The binder in this study, a 124-residue nanobody, covers a surface of helices and neighboring strands on ferrous iron transport protein A from Alphaproteobacteria.

Target sequence: MKLHELLPGRVARVRGVDPASTELEAKLREVGFSEGDEVEMLTRGPFGGRTLAVRLNRTIIALRAPEAALVEVEPV

Starting binder: QVQLVESGGGLVQAGDSLTLSCAASGRTSSIDAMGWFRQHPGKEREFVASIILDDGSTYYADSVKGRFTISRDDVKNMVYLQMNSLKPEDTAVYYCAADRFAIITDRPPSYDYWGQGTQVTVSS

Predicted complex (target, then binder):
């Protein structure tokens, strides 16, 4: 499933980052999305969840649904 | 390239307010997120606040939530940090940062562009 589909309070494991955009893939990996790491969906932004806040390796990351859609995850 | 210039730093007393400004110039249409970090003496930079420029979503460090407000002026290519109820522990060099993607993180190395910093000193 894609990261933006993860419901608040749920935990998943990163399975990959879509290479379709080389620059965006590199940025997502740079902020910490690596295969095997656990990500927790925390909350959505103030305007109906267009922006997601997730916990990744003791770091909080906020990103938009289009960017989150590049992160493949597997619910744990 | 994008250039960021901070201004508005200075010496204030505890309890005072101060507004920092960050002027962006160059290829500003290529940036989607901006924010503020600060560096206390002898410590690494820490996250303060960020804003996604497209939709105005904001994120704050717990230590400043409720006291600091990040805002923007798209016409002037400016981002502001309104700092209220300042404490001596807010004393730091404040850095403006910007990124080409709408991704907010508290990790300093993940931002593409940085300003030179502006000193904020809060005395008791």
């Amino acid at each position: 499933m894609k990261l933006h589909e993860l419901l608040p309070g749920r935990v998943a494991r990163v399975r990959g980052v879509d290479p379709a955009s080389t620059e965006l893939e590199a940025k997502l990996r740079e902020v910490g999305f690596s295969e095997g790491d656990e990500v927790e969906m925390l909350t959505r932004g103030p305007f109906g969840g267009r922006t997601l806040a997730v916990r990744l390796n003791r770091t909080i990351i906020a990103l938009r649904a289009p960017e989150a859609a590049l992160v493949e995850v597997e619910p744990v | 390239q994008v250039q960021l210039v901070e201004s508005g730093g200075g010496l204030v007393q505890a309890g005072d307010s101060l507004t920092l400004s960050c002027a962006a110039s160059g290829r500003t249409s290529s940036i989607d997120a901006m924010g503020w970090f600060r560096q206390h003496p002898g410590k690494e930079r820490e996250f303060v606040a960020s804003i996604i420029l497209d939709d105005g979503s904001t994120y704050y460090a717990d230590s400043v939530k409720g006291r600091f407000t990040i805002s923007r002026d798209d016409v002037k290519n400016m981002v502001y940090l309104q700092m209220n109820s300042l404490k001596p522990e807010d004393t730091a060099v404040y850095y403006c940062a910007a990124d080409r993607f709408a991704i907010i993180t508290d990790r300093p190395p993940s931002y593409d562009y940085w300003g030179q910093g502006t000193q904020v000193t809060v005395s008791s």

All structures and changes in binding are computational predictions, and none was confirmed by measurement. Numbering runs sequentially along each chain, with no antibody scheme, and residues belong to the binder unless marked as the target's. Each round mutates the parent sequence, the best design so far, and is compared with it.

Round 1. Is the F101E/A102D variant predicted to bind more weakly than the starting design, or more strongly?

Result: More weakly, most likely. In CDR3, F101 rests against target helix residues E23, L24 and K27, and A102 against target R64. The variant cannot be placed reliably, perhaps because two carboxylates suit these packing positions poorly.

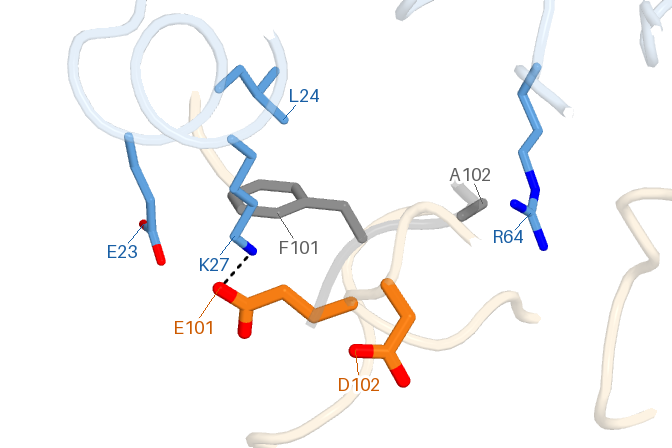
F101E/A102D beside target E23, L24, K27 and R64, with old side chains gray, new ones orange and target residues blue. These views use one predicted model apiece and draw its polar contacts as dashes; the text follows the consensus of the predictions, so the two can differ.

Round 2. Pick the word for the predicted binding of D54I/D99N/D112L: stronger or weaker?

Result: Weaker. D54 in CDR2 forms a salt bridge with target R64, while D99 and D112 in CDR3 both pair with target K27. The mutations remove all three charges, a plausible reason why no dependable binding mode emerges.

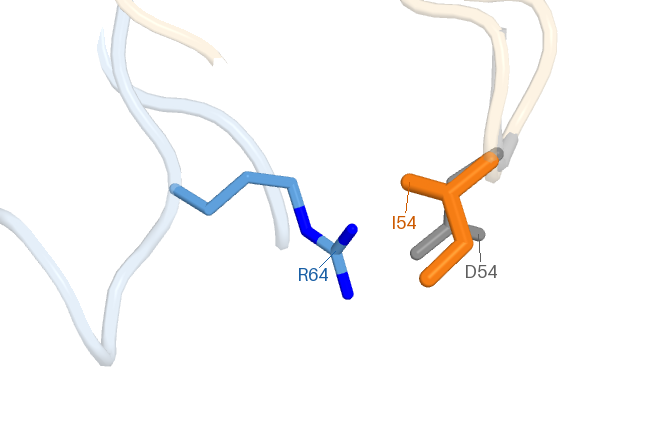
D54I near target R64, with the variant overlaid on the parent's pose.

Round 3. Would the binder be expected to bind better or worse after D99E/R100Q/F101L?

Result: Worse, apparently. Glutamate lengthens the partner of target K27, glutamine cannot keep R100's salt bridge with target E23, and leucine replaces an aromatic ring against the helix. The variant's position is uncertain, and no single mutation can be blamed.

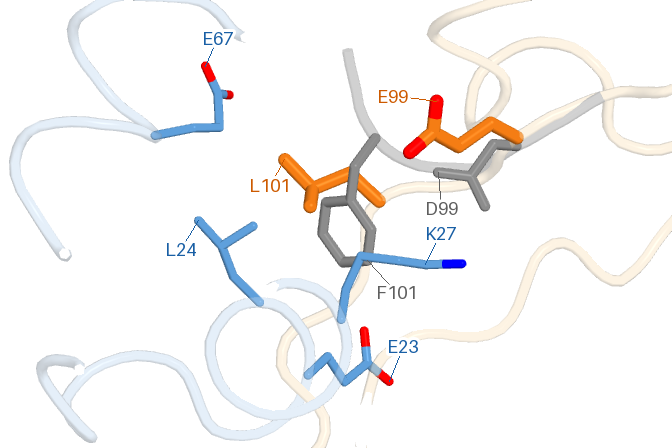
F101L and D99E overlaid on the parent's pose, with target E23, L24, K27 and E67.

Round 4. Predict the direction in which A102P shifts affinity for the target.

Result: Upward; affinity likely rises a great deal. Alanine touches only target R64, whereas proline also reaches target E67. In CDR2, S57 gains a hydrogen bond to target T51, and Y59 now packs against target A53 and I60. The ring probably fills the space better than a methyl group. This variant becomes the parent sequence.

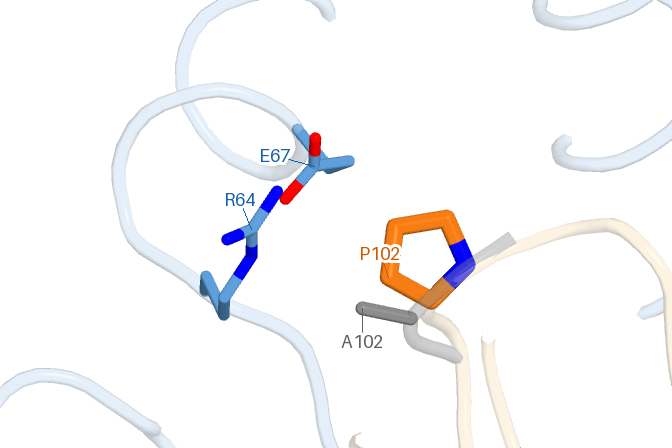
A102P beside target R64 and E67.

Round 5. Identify the predicted impact of P102A/Y111W on binding strength.

Result: Predicted binding strength falls sharply. Position 102 loses target E67, and D106 loses its backbone hydrogen bond with target I60. Y111 has no stable contact, and tryptophan merely grazes target K27. Removing proline is the likelier cause given round 4, though tryptophan may contribute.

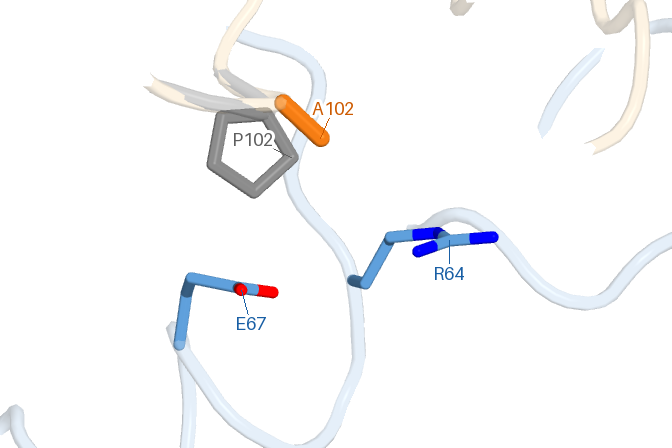
P102A with target R64 and E67.

Round 6. Would S29F be predicted to bind more weakly than the parent sequence, or more strongly?

Result: Probably neither; roughly equal. Neither side chain at this CDR1 position stays in contact with the target, so the added ring seems to have nothing to grip. D106 slips off target T59 at no evident cost. The parent sequence stays.

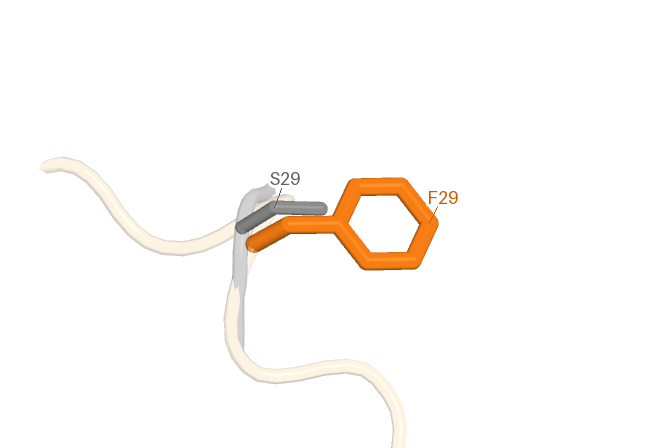
S29F, with no target residue close enough to be drawn.

Round 7. Which word fits the modelled binding of D99N: stronger or weaker?

Result: Weaker. The salt bridge to target K27 becomes a neutral hydrogen bond. D112 takes up pairing with that lysine, but the CDR2 contacts gained in round 4 disappear. In this background, the lost charge and shifted loop may both matter.

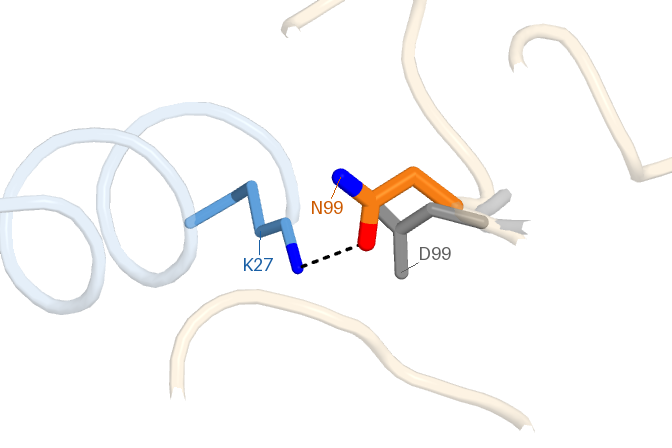
D99N next to target K27.

Round 8. Should the binder bind better or worse after Y59T/P102E/I104K?

Result: Much worse, by prediction. Y59 covers target A53, I60 and A62, P102 lies against target R64 and E67, and I104 packs on target A62 while hydrogen bonding to its backbone. Shrinking one side chain and charging two may spoil this fit, and the model finds no convincing placement.

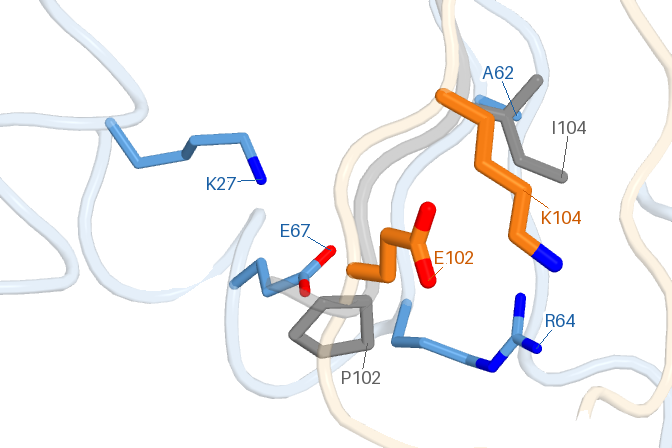
I104K and P102E with target K27, A62, R64 and E67.

Round 9. Which way is S57R predicted to shift affinity?

Result: Downward; affinity likely drops steeply. Arginine keeps serine's hydrogen bond and packing with target T51, but I52 loses target R64, and Y59 loses target A53 and A62. A long, positive side chain near target R50 may push CDR2 out of place.

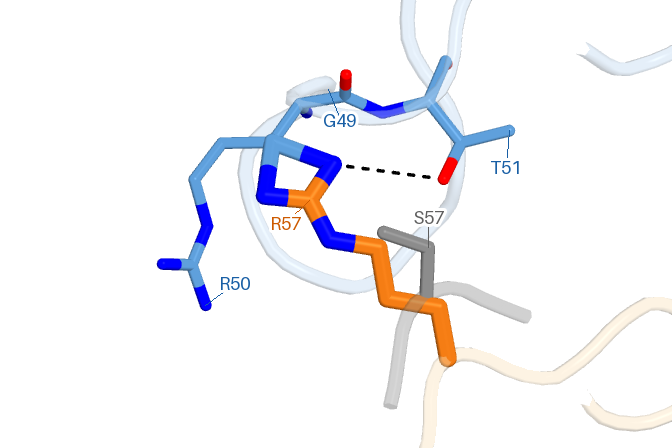
S57R beside target G49, R50 and T51.

Round 10. What is the computed impact of D55E/S57Q/I104V on binding strength?

Result: Computed binding strength decreases greatly. Position 55 trades a salt bridge with target R50 for a hydrogen bond to target T51, while position 57 loses its own bond to that threonine. Valine preserves the contacts with target A62, but D106 lets go of target I60. The longer CDR2 side chains may be responsible, though neither is tested alone.

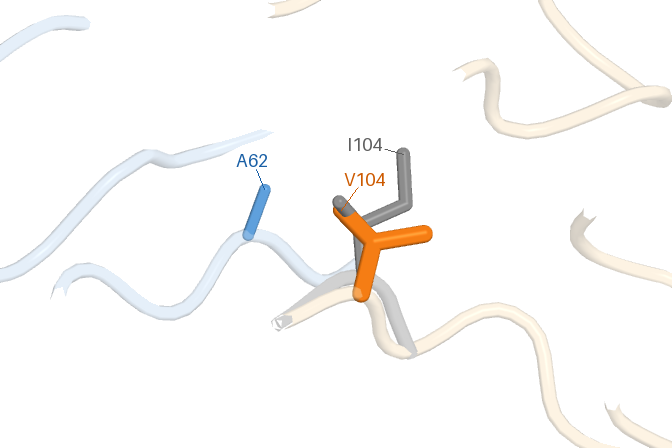
I104V against target A62.

Round 11. Is Y59V expected to bind more weakly or more strongly than the parent sequence?

Result: More weakly, most likely. Tyrosine packs against target A53, I60 and A62, whereas valine only brushes the last two. D106 again loses its hold on target I60. Valine is probably too short to reach this strand surface well.

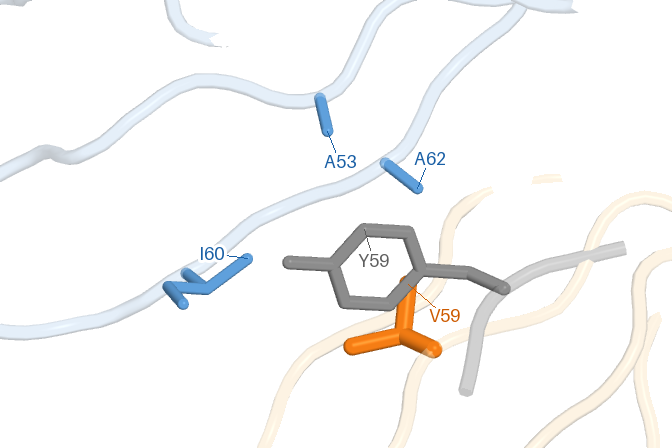
Y59V facing target A53, I60 and A62.

Round 12. Choose the word for the predicted binding of S57L/D99L/R100K: stronger or weaker?

Result: Weaker, by a wide margin. Leucines can supply neither S57's hydrogen bond to target T51 nor D99's salt bridge with target K27, although lysine retains a charge suited to target E23. Losing those polar partners may explain why the complex is too uncertain to interpret.

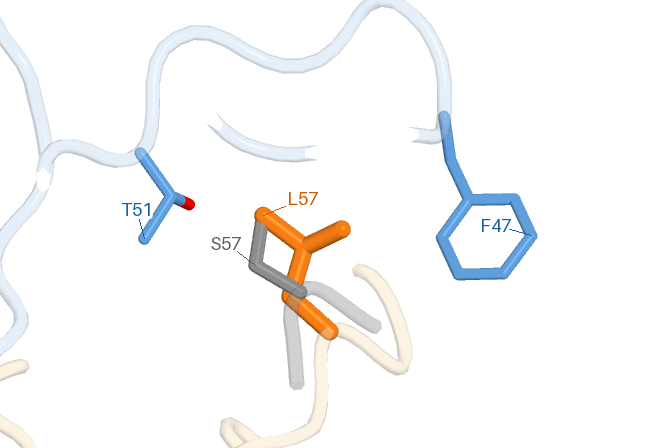
S57L near target F47 and T51.

Round 13. Would binding be modelled as better or worse after D99N/I104T/D106T?

Result: Better. N99 hydrogen bonds to target K27 in place of the salt bridge. T104 gives up packing on target A62 but keeps the backbone bond, while T106 leaves target T59 and retains its bonds and packing with target I60. I52 gains contact with target A62 and L63.

Since D99N alone is unfavorable, the gain probably involves one or both threonines, whose branched side chains suit the extended backbone that pairs with a strand. All three mutations are carried forward.

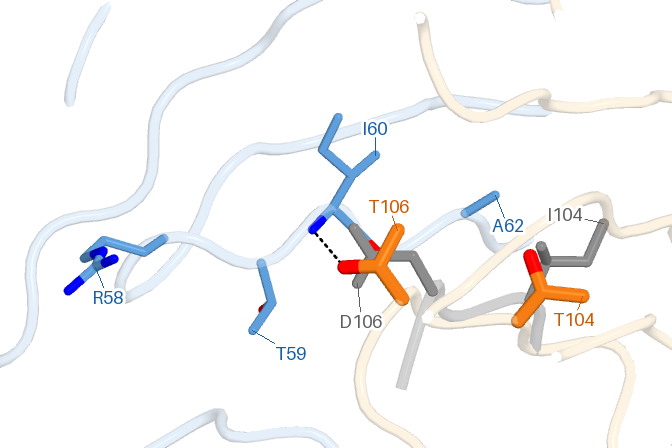
D106T and I104T along target R58, T59, I60 and A62.

Round 14. Predict how P102Y shifts affinity.

Result: In neither direction; affinity is likely about unchanged. Tyrosine packs against target R64 but misses target E67. This suggests that an uncharged ring beside the arginine matters more than the glutamate contact or proline's rigidity. The parent sequence keeps P102.

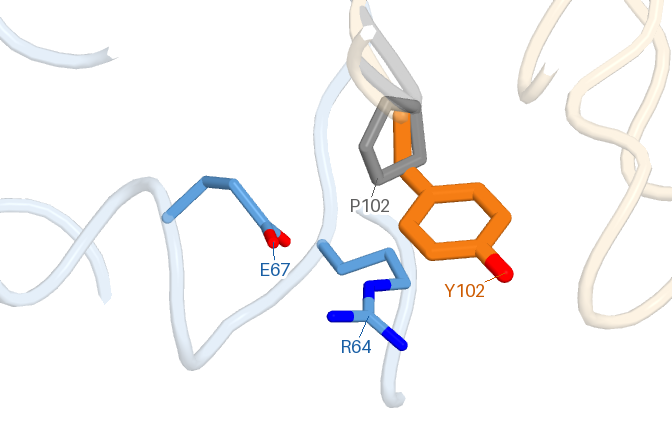
P102Y beside target R64 and E67.

Round 15. Identify the expected impact of T106S on binding strength.

Result: Binding strength is predicted to decrease. Serine keeps both hydrogen bonds to the backbone of target I60 but no longer packs against that residue. Threonine's extra methyl group probably supplies useful contact.

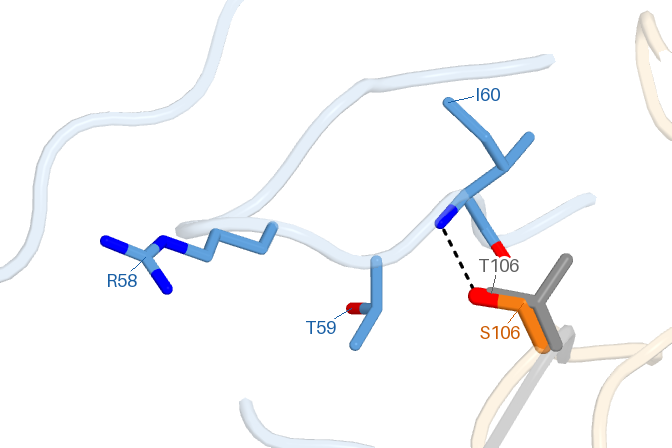
T106S alongside target R58, T59 and I60.

Round 16. Would P102A/T104L/T105G be predicted to bind more weakly or more strongly than the parent sequence?

Result: Far more weakly, most likely. The mutations remove the ring beside target R64, enlarge the residue bonded to target A62, and strip away the side chain touching target V31. Glycine may also loosen CDR3. No trustworthy arrangement is found, so the effects cannot be separated.

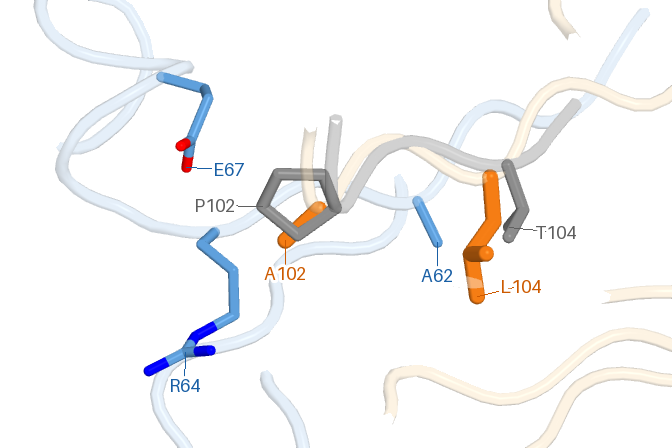
P102A and T104L with target A62, R64 and E67.

Round 17. Pick the word for the computed binding of D32G/Y59I: stronger or weaker?

Result: Stronger. In the current parent sequence, Y59 no longer makes a lasting contact, whereas isoleucine packs against target A62, perhaps helped by being longer than valine. Position 32 in CDR1 has no stable contact before or after, but an indirect contribution from glycine remains possible. Both mutations are kept.

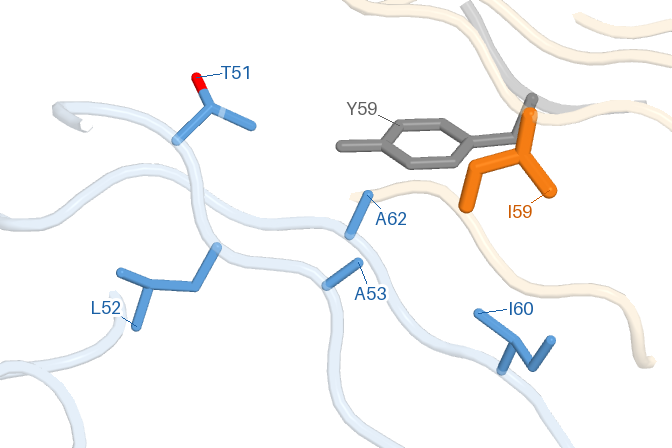
Y59I near target T51, L52, A53, I60 and A62.

The best design overall is D32G/Y59I/D99N/A102P/I104T/D106T. It has a confidently modelled interface and is predicted to bind far better than the starting binder.

Final binder: QVQLVESGGGLVQAGDSLTLSCAASGRTSSIGAMGWFRQHPGKEREFVASIILDDGSTIYADSVKGRFTISRDDVKNMVYLQMNSLKPEDTAVYYCAANRFPITTTRPPSYDYWGQGTQVTVSS

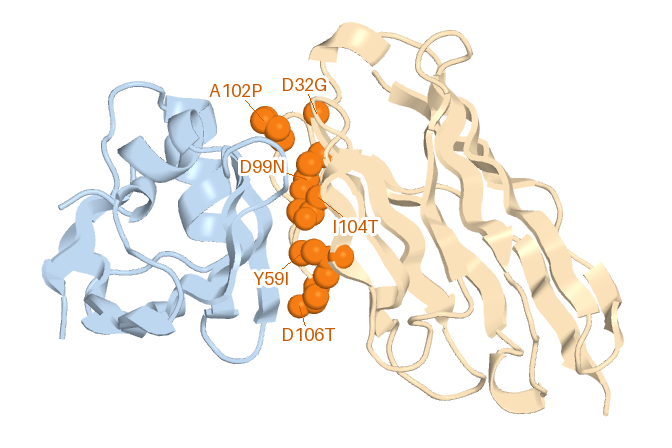
The final complex, with the target pale blue, the binder pale orange and side chains that differ from the start as orange spheres.

The predictions favor a CDR3 that bridges the target's helices and strand. Positions 104 and 106 make backbone hydrogen bonds with target A62 and I60. Threonine suits both, while serine at 106 appears too small. Position 102 favors an uncharged ring, proline or tyrosine, over alanine against target R64.

Along the helix, the best design keeps nonpolar F101 on target L24 and I103 on target L28 and V31. R100 pairs with target E23, while D112 and a polar residue at 99 meet target K27. In CDR2, D54 pairs with target R64, position 57 favors a small serine by target T51, and isoleucine at 59 reaches target A62. Several of these positions are never changed alone, so their individual worth is uncertain.

The predictions argue against enlarging position 57, shortening 59 to valine, adding charges across 101 to 104, or removing several polar contacts at once.